Nanobody mutants against a bacterial Fe-S metabolism associated domain-containing protein

Target sequence: MSKIEKWRDEFSFLEGNDRLMYIIDLAKNKTSLPVELRTEDRLVKGCMSQIWIDVGLVEDIVRVYYDSDAMITKGITSVICDCFSDISLSEALAITRDDLNQLGIKELLTAQRRNGLSSLIGNIQTRLQRL

Starting nanobody, numbered sequentially along the chain: QVQLQESGGGLVQPGGSLRLSCAASGDFSDDFGMGWYRQAPGHQRELVAVKLTLENELYTESVKGRFTISRDNARKMVYLQMNSLKPEDTAVYYCNAKARRRGSRPGDYETYWGQGTQVTVSS

The predicted pose of the binder on its target:
Amino acid sequence: MSKIEKWRDEFSFLEGNDRLMYIIDLAKNKTSLPVELRTEDRLVKGCMSQIWIDVGLVEDIVRVYYDSDAMITKGITSVICDCFSDISLSEALAITRDDLNQLGIKELLTAQRRNGLSSLIGNIQTRLQRL
Amino acid sequence: QVQLQESGGGLVQPGGSLRLSCAASGDFSDDFGMGWYRQAPGHQRELVAVKLTLENELYTESVKGRFTISRDNARKMVYLQMNSLKPEDTAVYYCNAKARRRGSRPGDYETYWGQGTQVTVSS
């Protein structure tokens, strides 16, 4: 909740293509998953770009690891993953798709990228449920 | 009521420098964003630089490396240092703020604009 609100507020300072420009800028110098861990079992299915996800716990705190092969996809992924990160498992499990819609990212995307965003969120939620 | 007042515009030769200032006043929360937009005749208003709440900055590509935004939160000031000015930087520059009024709902930000200050880059 607090991270989703922080990102919502951050993006609310920007409109339209300025949000996309910022999302691409966010992808620069971001990495959380080593290249050797870009494995098939981490690959998010149903995305046109390649997205790798892993989820774990450190002292009951969720950590989400990611990478992607496209700048806009990597920027979006970094924001979504941050929303689930550094909070308790119970807090992460409580995040809904409606909560994430508050970010104002979905309406900026093509239909194919909206499908990919849905697949990404679902993948993270499934992995959280297995913890 | 948030009020924004710009200063520092003017006429400058190509390659020159100007520093724009914007003072925000009024009753609003500490959590706000401020920045600069510009509009040339016949064009839509475009983002130049924004200082966001998470210490992040965003610049339009054409000004990267030449313009620097800074903010003094205690004085509620935002500045735009413009170096290596080009004729295509000629525009009215508007200070912009997005702020929540005291007592409004979380997430209810309002957008505020200054009156604008003219920057003209011409030999």

All structures and binding outcomes here are computed predictions, not measurements.

L52Y/L58M is predicted to diminish binding sharply. In the parent sequence, CDR2 residue L52 rests against target E10, F13 and Y22, while L58 lies across target L14, M21, Y22 and D25. The mutant has no reliable pose. Either replacement may fit this largely hydrophobic patch poorly, and the starting sequence remains the parent.

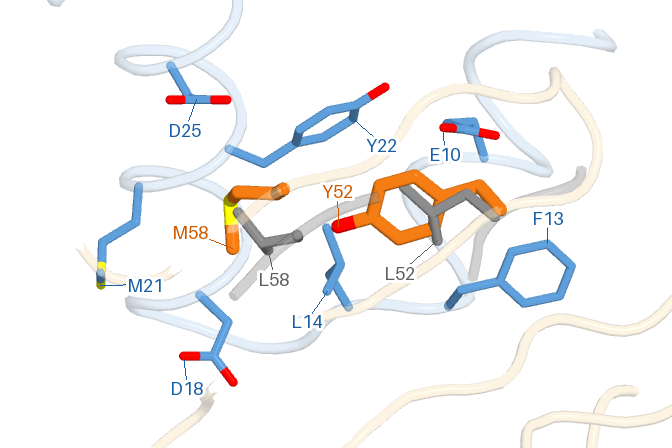
L52Y/L58M near target E10, F13, L14, M21, Y22 and D25, with old side chains gray, new ones orange and target residues blue. In every panel, a dashed line is a polar contact in that particular model; a bond that most other predictions lack is treated as absent in the text.

G33D ranks far worse and is dropped. G33 in CDR1 only grazes target F13, and with aspartate there the complex cannot be placed with confidence. A carboxylate is probably unwelcome beside an aromatic ring and near the target's acidic D9 and E10.

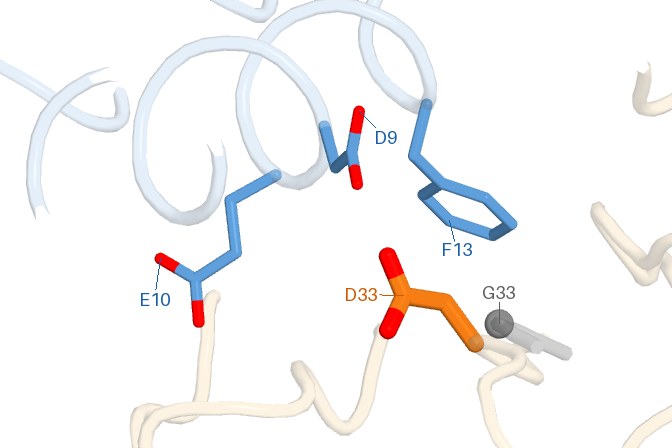
G33D beside target D9, E10 and F13.

D31S/Y109K is predicted to be harmless but no improvement, so the parent stays. Serine in CDR1 removes a negative charge near target D9 and brushes F13. In CDR3, Y109 hydrogen-bonds to D9 and packs against D9 and F13, whereas lysine forms a salt bridge to D9. The better charge pairing may offset the lost ring packing.

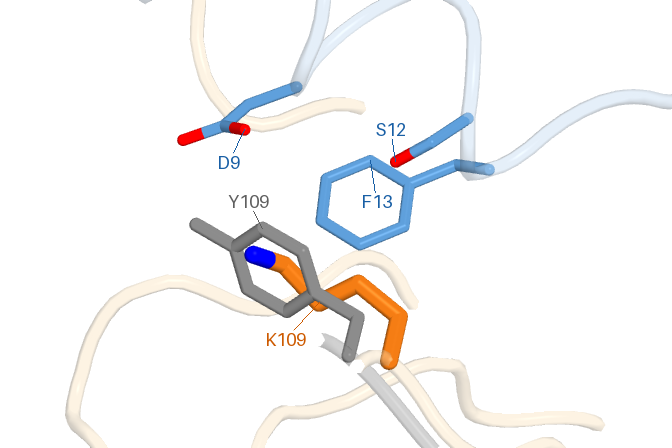
Y109K with target D9, S12 and F13.

G33A/E57T is predicted to boost binding and becomes the parent sequence. Alanine's methyl group packs against target F13, which glycine hardly reached, and binder L52 gains contact with target L14. CDR2 position 57 only skims target D25 before and after, though threonine removes an acid from its vicinity. Filling a small gap by F13 is a plausible benefit, but the two mutations are not separated.

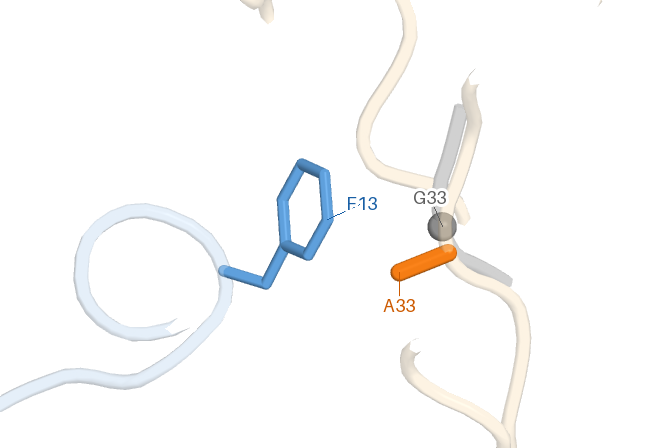
G33A next to target F13.

T53S is a better predicted binder and is carried forward. In the current parent, CDR2 residue T53 makes only a glancing contact with target E10, whereas serine hydrogen-bonds to it. Losing the methyl group may let the hydroxyl approach the carboxylate more easily. The gain comes even though binder D31 again sits close to the like-charged target D9.

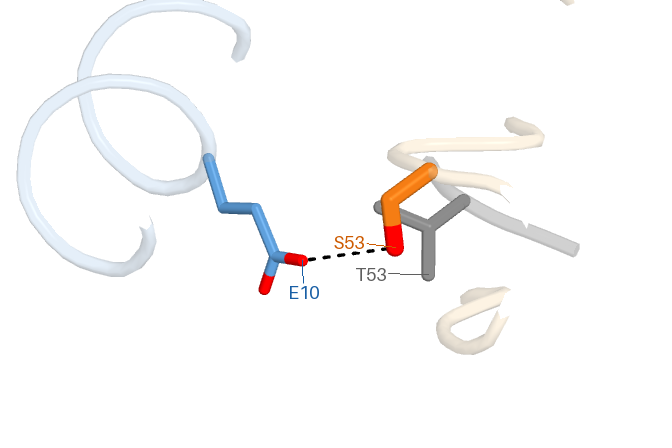
T53S with target E10.

F32K/E110D ranks worse and is set aside. F32 in CDR1 lightly touches target F13, while lysine makes no lasting contact, and neither acid at CDR3 position 110 engages the target. Binder D31 also moves away from target D9. These contacts do little to explain the loss, although F32 may help support its loop.

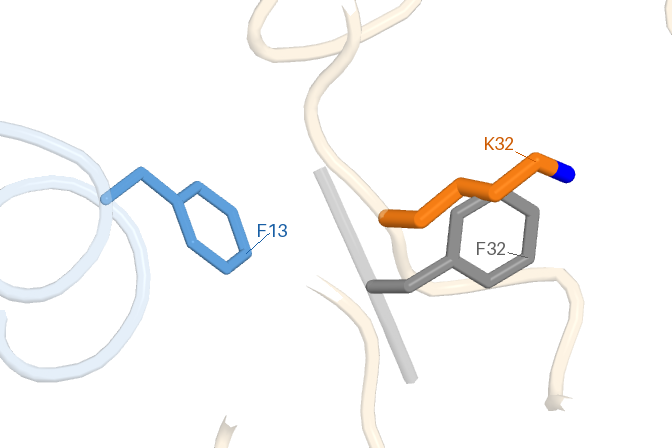
F32K near target F13.

Y109Q is predicted to be harmful and is not kept. The parent's tyrosine hydrogen-bonds to target D9 and lies against D9, S12 and F13. Glutamine retains only the F13 contact. It seems to offer neither the broad face of a ring nor the charge that lets lysine pair with D9.

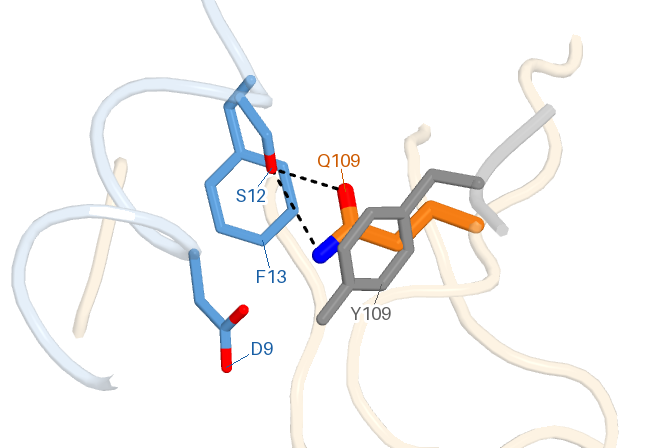
Y109Q with target D9, S12 and F13.

Y109F/E110D is a poorer predicted binder, leaving the parent unchanged. Phenylalanine keeps the packing against target S12 and F13, but loses both the hydrogen bond and the packing with D9. Binder position 110 still has no stable contact. E110D has now appeared in two poorer mutants, so the loss cannot simply be assigned to the missing hydroxyl.

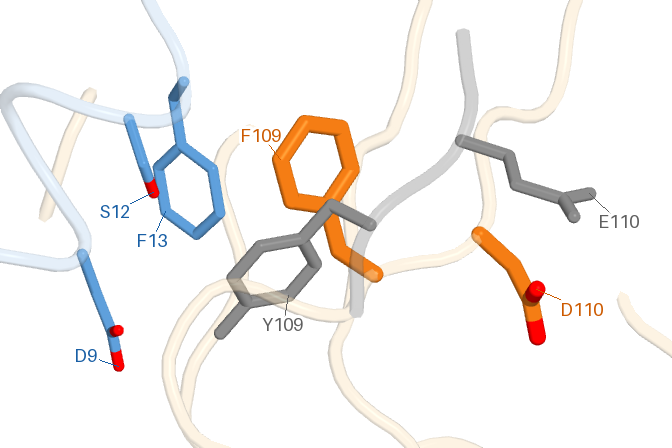
Y109F with target D9, S12 and F13.

F32L/L52W is predicted to diminish binding greatly and is discarded. L32 packs against target D9 instead of grazing F13. W52 keeps leucine's partners, target E10, F13, L14 and Y22, and adds a hydrogen bond to the E10 backbone. However, the pose shifts: binder V50 and N96 reach F13 and K98 bonds to the target S12 backbone, while S53 loses its bond to E10 and L58 leaves L14. The bulky indole may displace the nanobody, at a cost the new contacts do not repay.

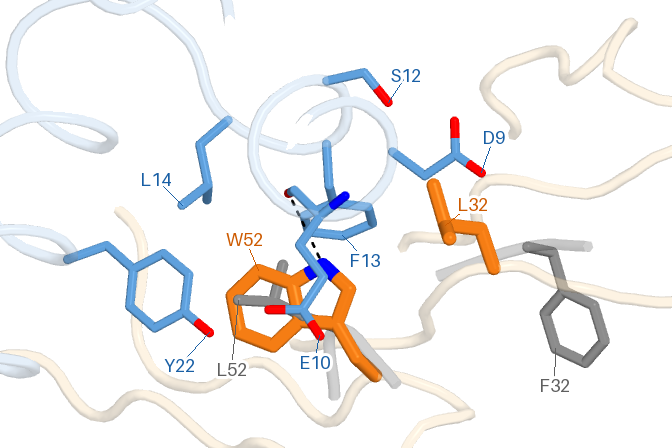
F32L/L52W with target D9, E10, S12, F13, L14 and Y22.

D31I/F32K ranks far worse, and the parent stands. Isoleucine removes the repulsion with target D9 without making a contact of its own, and K32 packs against D9 and forms a salt bridge with it. Meanwhile, binder Y109 loses its hydrogen bond to D9, and binder K98 loses one to the target F13 backbone. The new lysine may compete with CDR3 for this part of the helix.

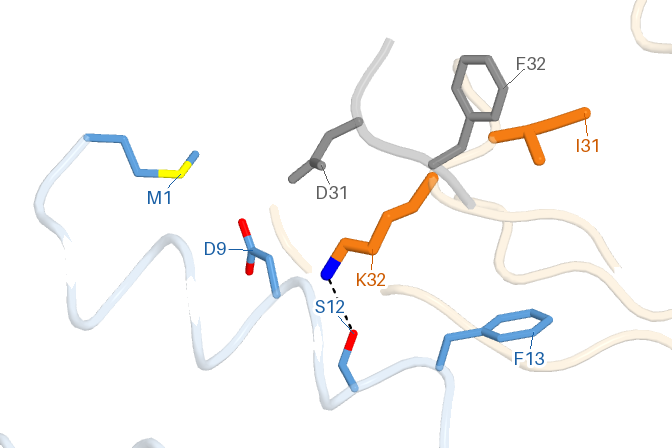
D31I/F32K with target D9, S12 and F13.

F32L/L52Y is a much poorer predicted binder and is also dropped. The parent's F32 brushes target F13 and its L52 nestles among E10, F13, L14 and Y22, but the mutant yields no dependable pose. Crowding at position 52 would fit the earlier aromatic replacements, though F32L may contribute too.

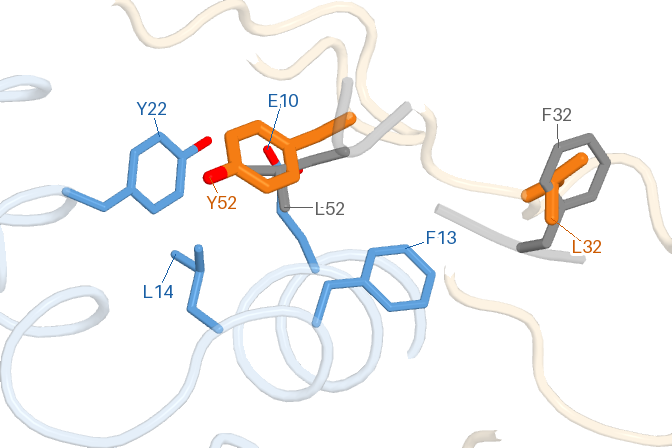
F32L/L52Y near target E10, F13, L14 and Y22.

L58F/T111L is predicted to be harmful and is not adopted. Phenylalanine keeps target M21 and Y22 and reaches D18, but gives up L14 and D25. CDR3 position 111 stays off the interface. Binder E61 loses its salt bridge to target K28, binder N56 gains packing against Y22, and binder K98 switches its backbone partner from F13 to S12. The rigid ring may sit less well than leucine across this helix.

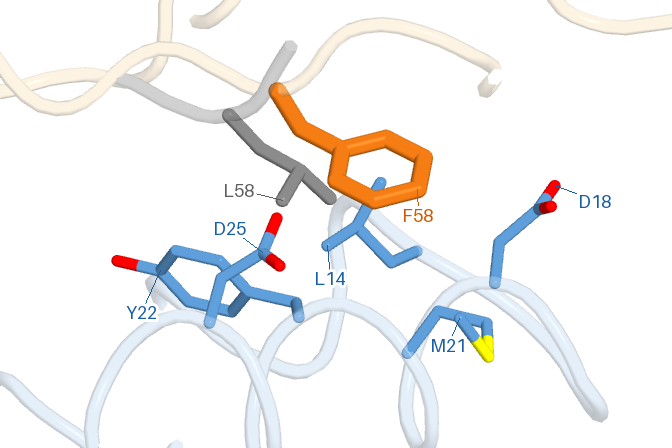
L58F with target L14, D18, M21, Y22 and D25.

L54E/Y109F is predicted to be helpful and becomes the parent sequence. CDR2 position 54 has no persistent target contact as either residue. F109 lacks the hydrogen bond to target D9, but this time packs against D9 as well as S12 and F13, and binder S53 gains packing against target E10. The hydroxyl therefore looks dispensable. Since Y109F ranked worse alongside E110D, the accompanying mutation appears to matter, but the contacts do not show how L54E would help.

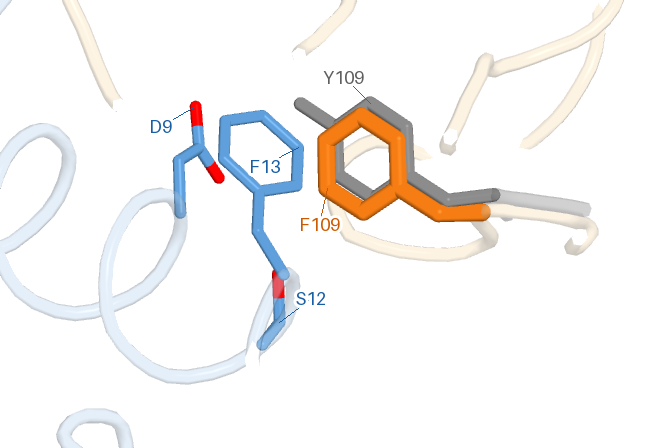
Y109F against target D9, S12 and F13.

N56E/F109Y ranks worse, so N56 and F109 stay. N56 in CDR2 hydrogen-bonds to target E10 and Y22. Glutamate keeps the Y22 bond and adds a salt bridge to target K6, but replaces the E10 bond with a close approach of like charges. Tyrosine at 109 restores the hydrogen bond to target D9. Repulsion from E10 is a likely cost, though the reversion may also play a part.

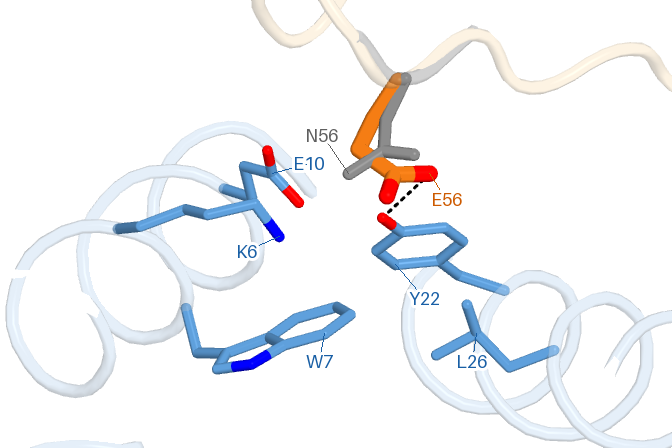
N56E with target K6, W7, E10, Y22 and L26.

D31I alone is predicted to be harmless, with no gain, and is not carried forward. The repulsion with target D9 disappears, isoleucine finds no steady partner, and binder F32 settles against target F13. That repulsion seems to cost little, which makes F32K the likelier cause of the earlier D31I/F32K result.

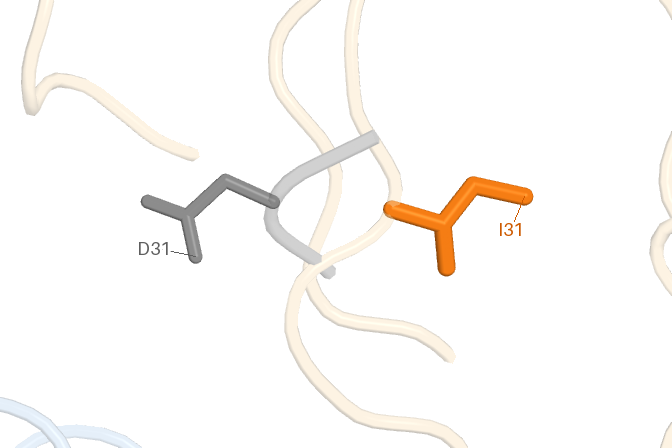
D31I, with the old binder laid onto the new pose and no target residue close enough to draw.

F32M/L58D is predicted to diminish binding severely and is rejected. No credible pose emerges. Methionine replaces the ring that skims target F13, while aspartate takes away leucine's packing against target L14, M21, Y22 and D25. A charge on that hydrophobic surface, between target D18 and D25, would probably be unfavorable, but its effect is not isolated.

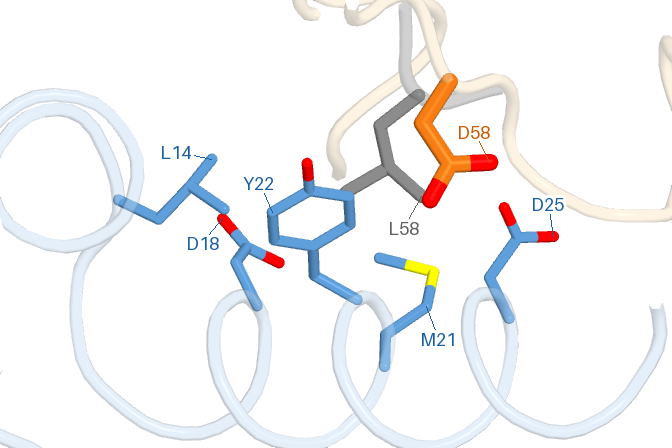
L58D, laid onto the earlier design's pose, with target L14, D18, M21, Y22 and D25.

L52F/G107R ranks far worse and leaves the parent in place. Phenylalanine touches the same target residues as leucine, E10, F13, L14 and Y22, yet neighboring binder S53 loses both its hydrogen bond and its packing with E10. In CDR3, R107 only grazes target Q102, where glycine had no regular contact. The ring may again crowd CDR2, although replacing a flexible glycine could also hurt.

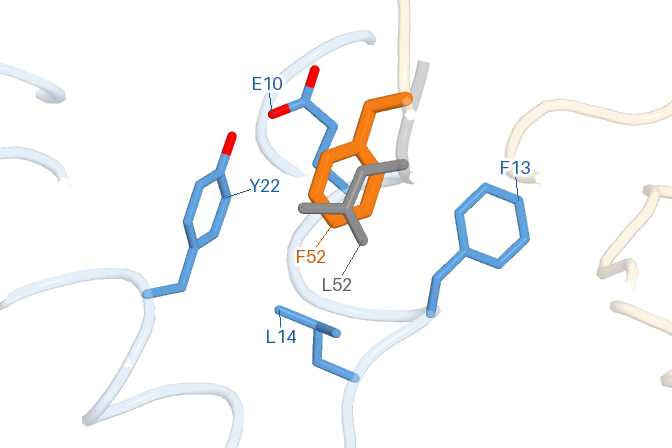
L52F with target E10, F13, L14 and Y22.

D31Y/N56R ranks about the same, so the parent is retained. Y31 removes the charge near target D9 and makes no stable contact. Arginine gives up asparagine's hydrogen bonds to target E10 and Y22, but forms salt bridges with E10 and D82 and packs against W7 and E10. The exchange appears roughly even.

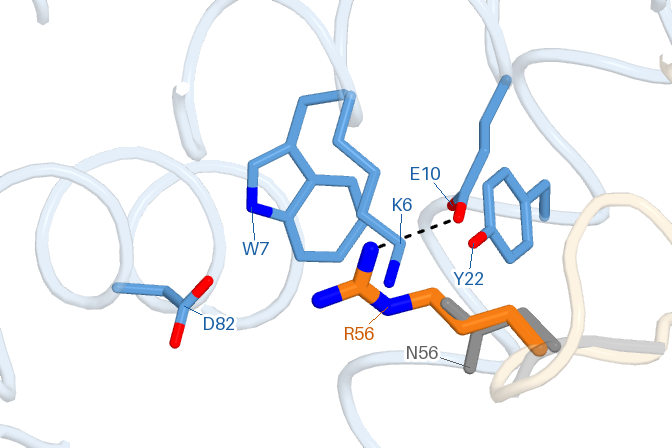
N56R with target K6, W7, E10, Y22 and D82.

The best design carries G33A/T53S/L54E/E57T/Y109F. It is a far better predicted binder than the starting nanobody, and its modelled interface is of moderate confidence.

Final sequence: QVQLQESGGGLVQPGGSLRLSCAASGDFSDDFAMGWYRQAPGHQRELVAVKLSEENTLYTESVKGRFTISRDNARKMVYLQMNSLKPEDTAVYYCNAKARRRGSRPGDFETYWGQGTQVTVSS

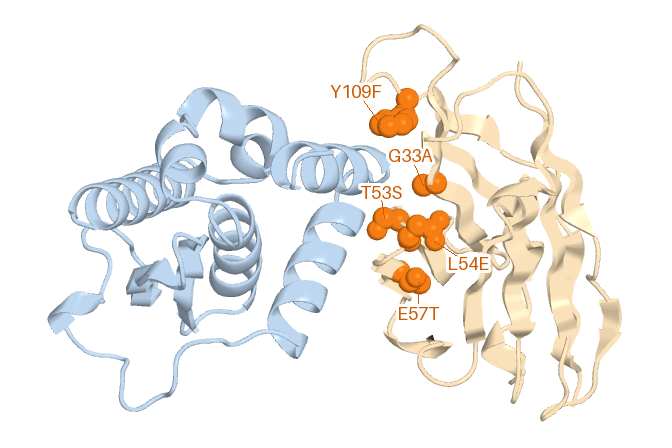
The final complex, with the target pale blue, the binder pale orange and side chains that differ from the start shown as orange spheres.

The predictions favor a close, moderately sized hydrophobic fit around target F13, L14, M21 and Y22. On the binder, that means leucines at 52 and 58, alanine at 33 and a ring at 109 lying across target D9, S12 and F13. Lysine at 109 is tolerated alongside D31S, but glutamine is disfavored. Target E10 is best served by hydrogen-bond donors: a small serine at 53, the only mutation that helps when tested alone, and asparagine at 56, where arginine also appears acceptable. Around this core, binder K98, K64 and E61 form salt bridges with target E15, D25 and K28, respectively, and binder L47 packs against target D18, though none of these binder positions is varied.

The predictions argue against aromatic residues at 52, replacements of F32 or L58, acids at 33 or 56, and E110D. Apart from G33D, these warnings all rest on double mutants. Position 31 is tolerant, and an added salt bridge is no assurance of better predicted binding, especially when it disturbs existing contacts.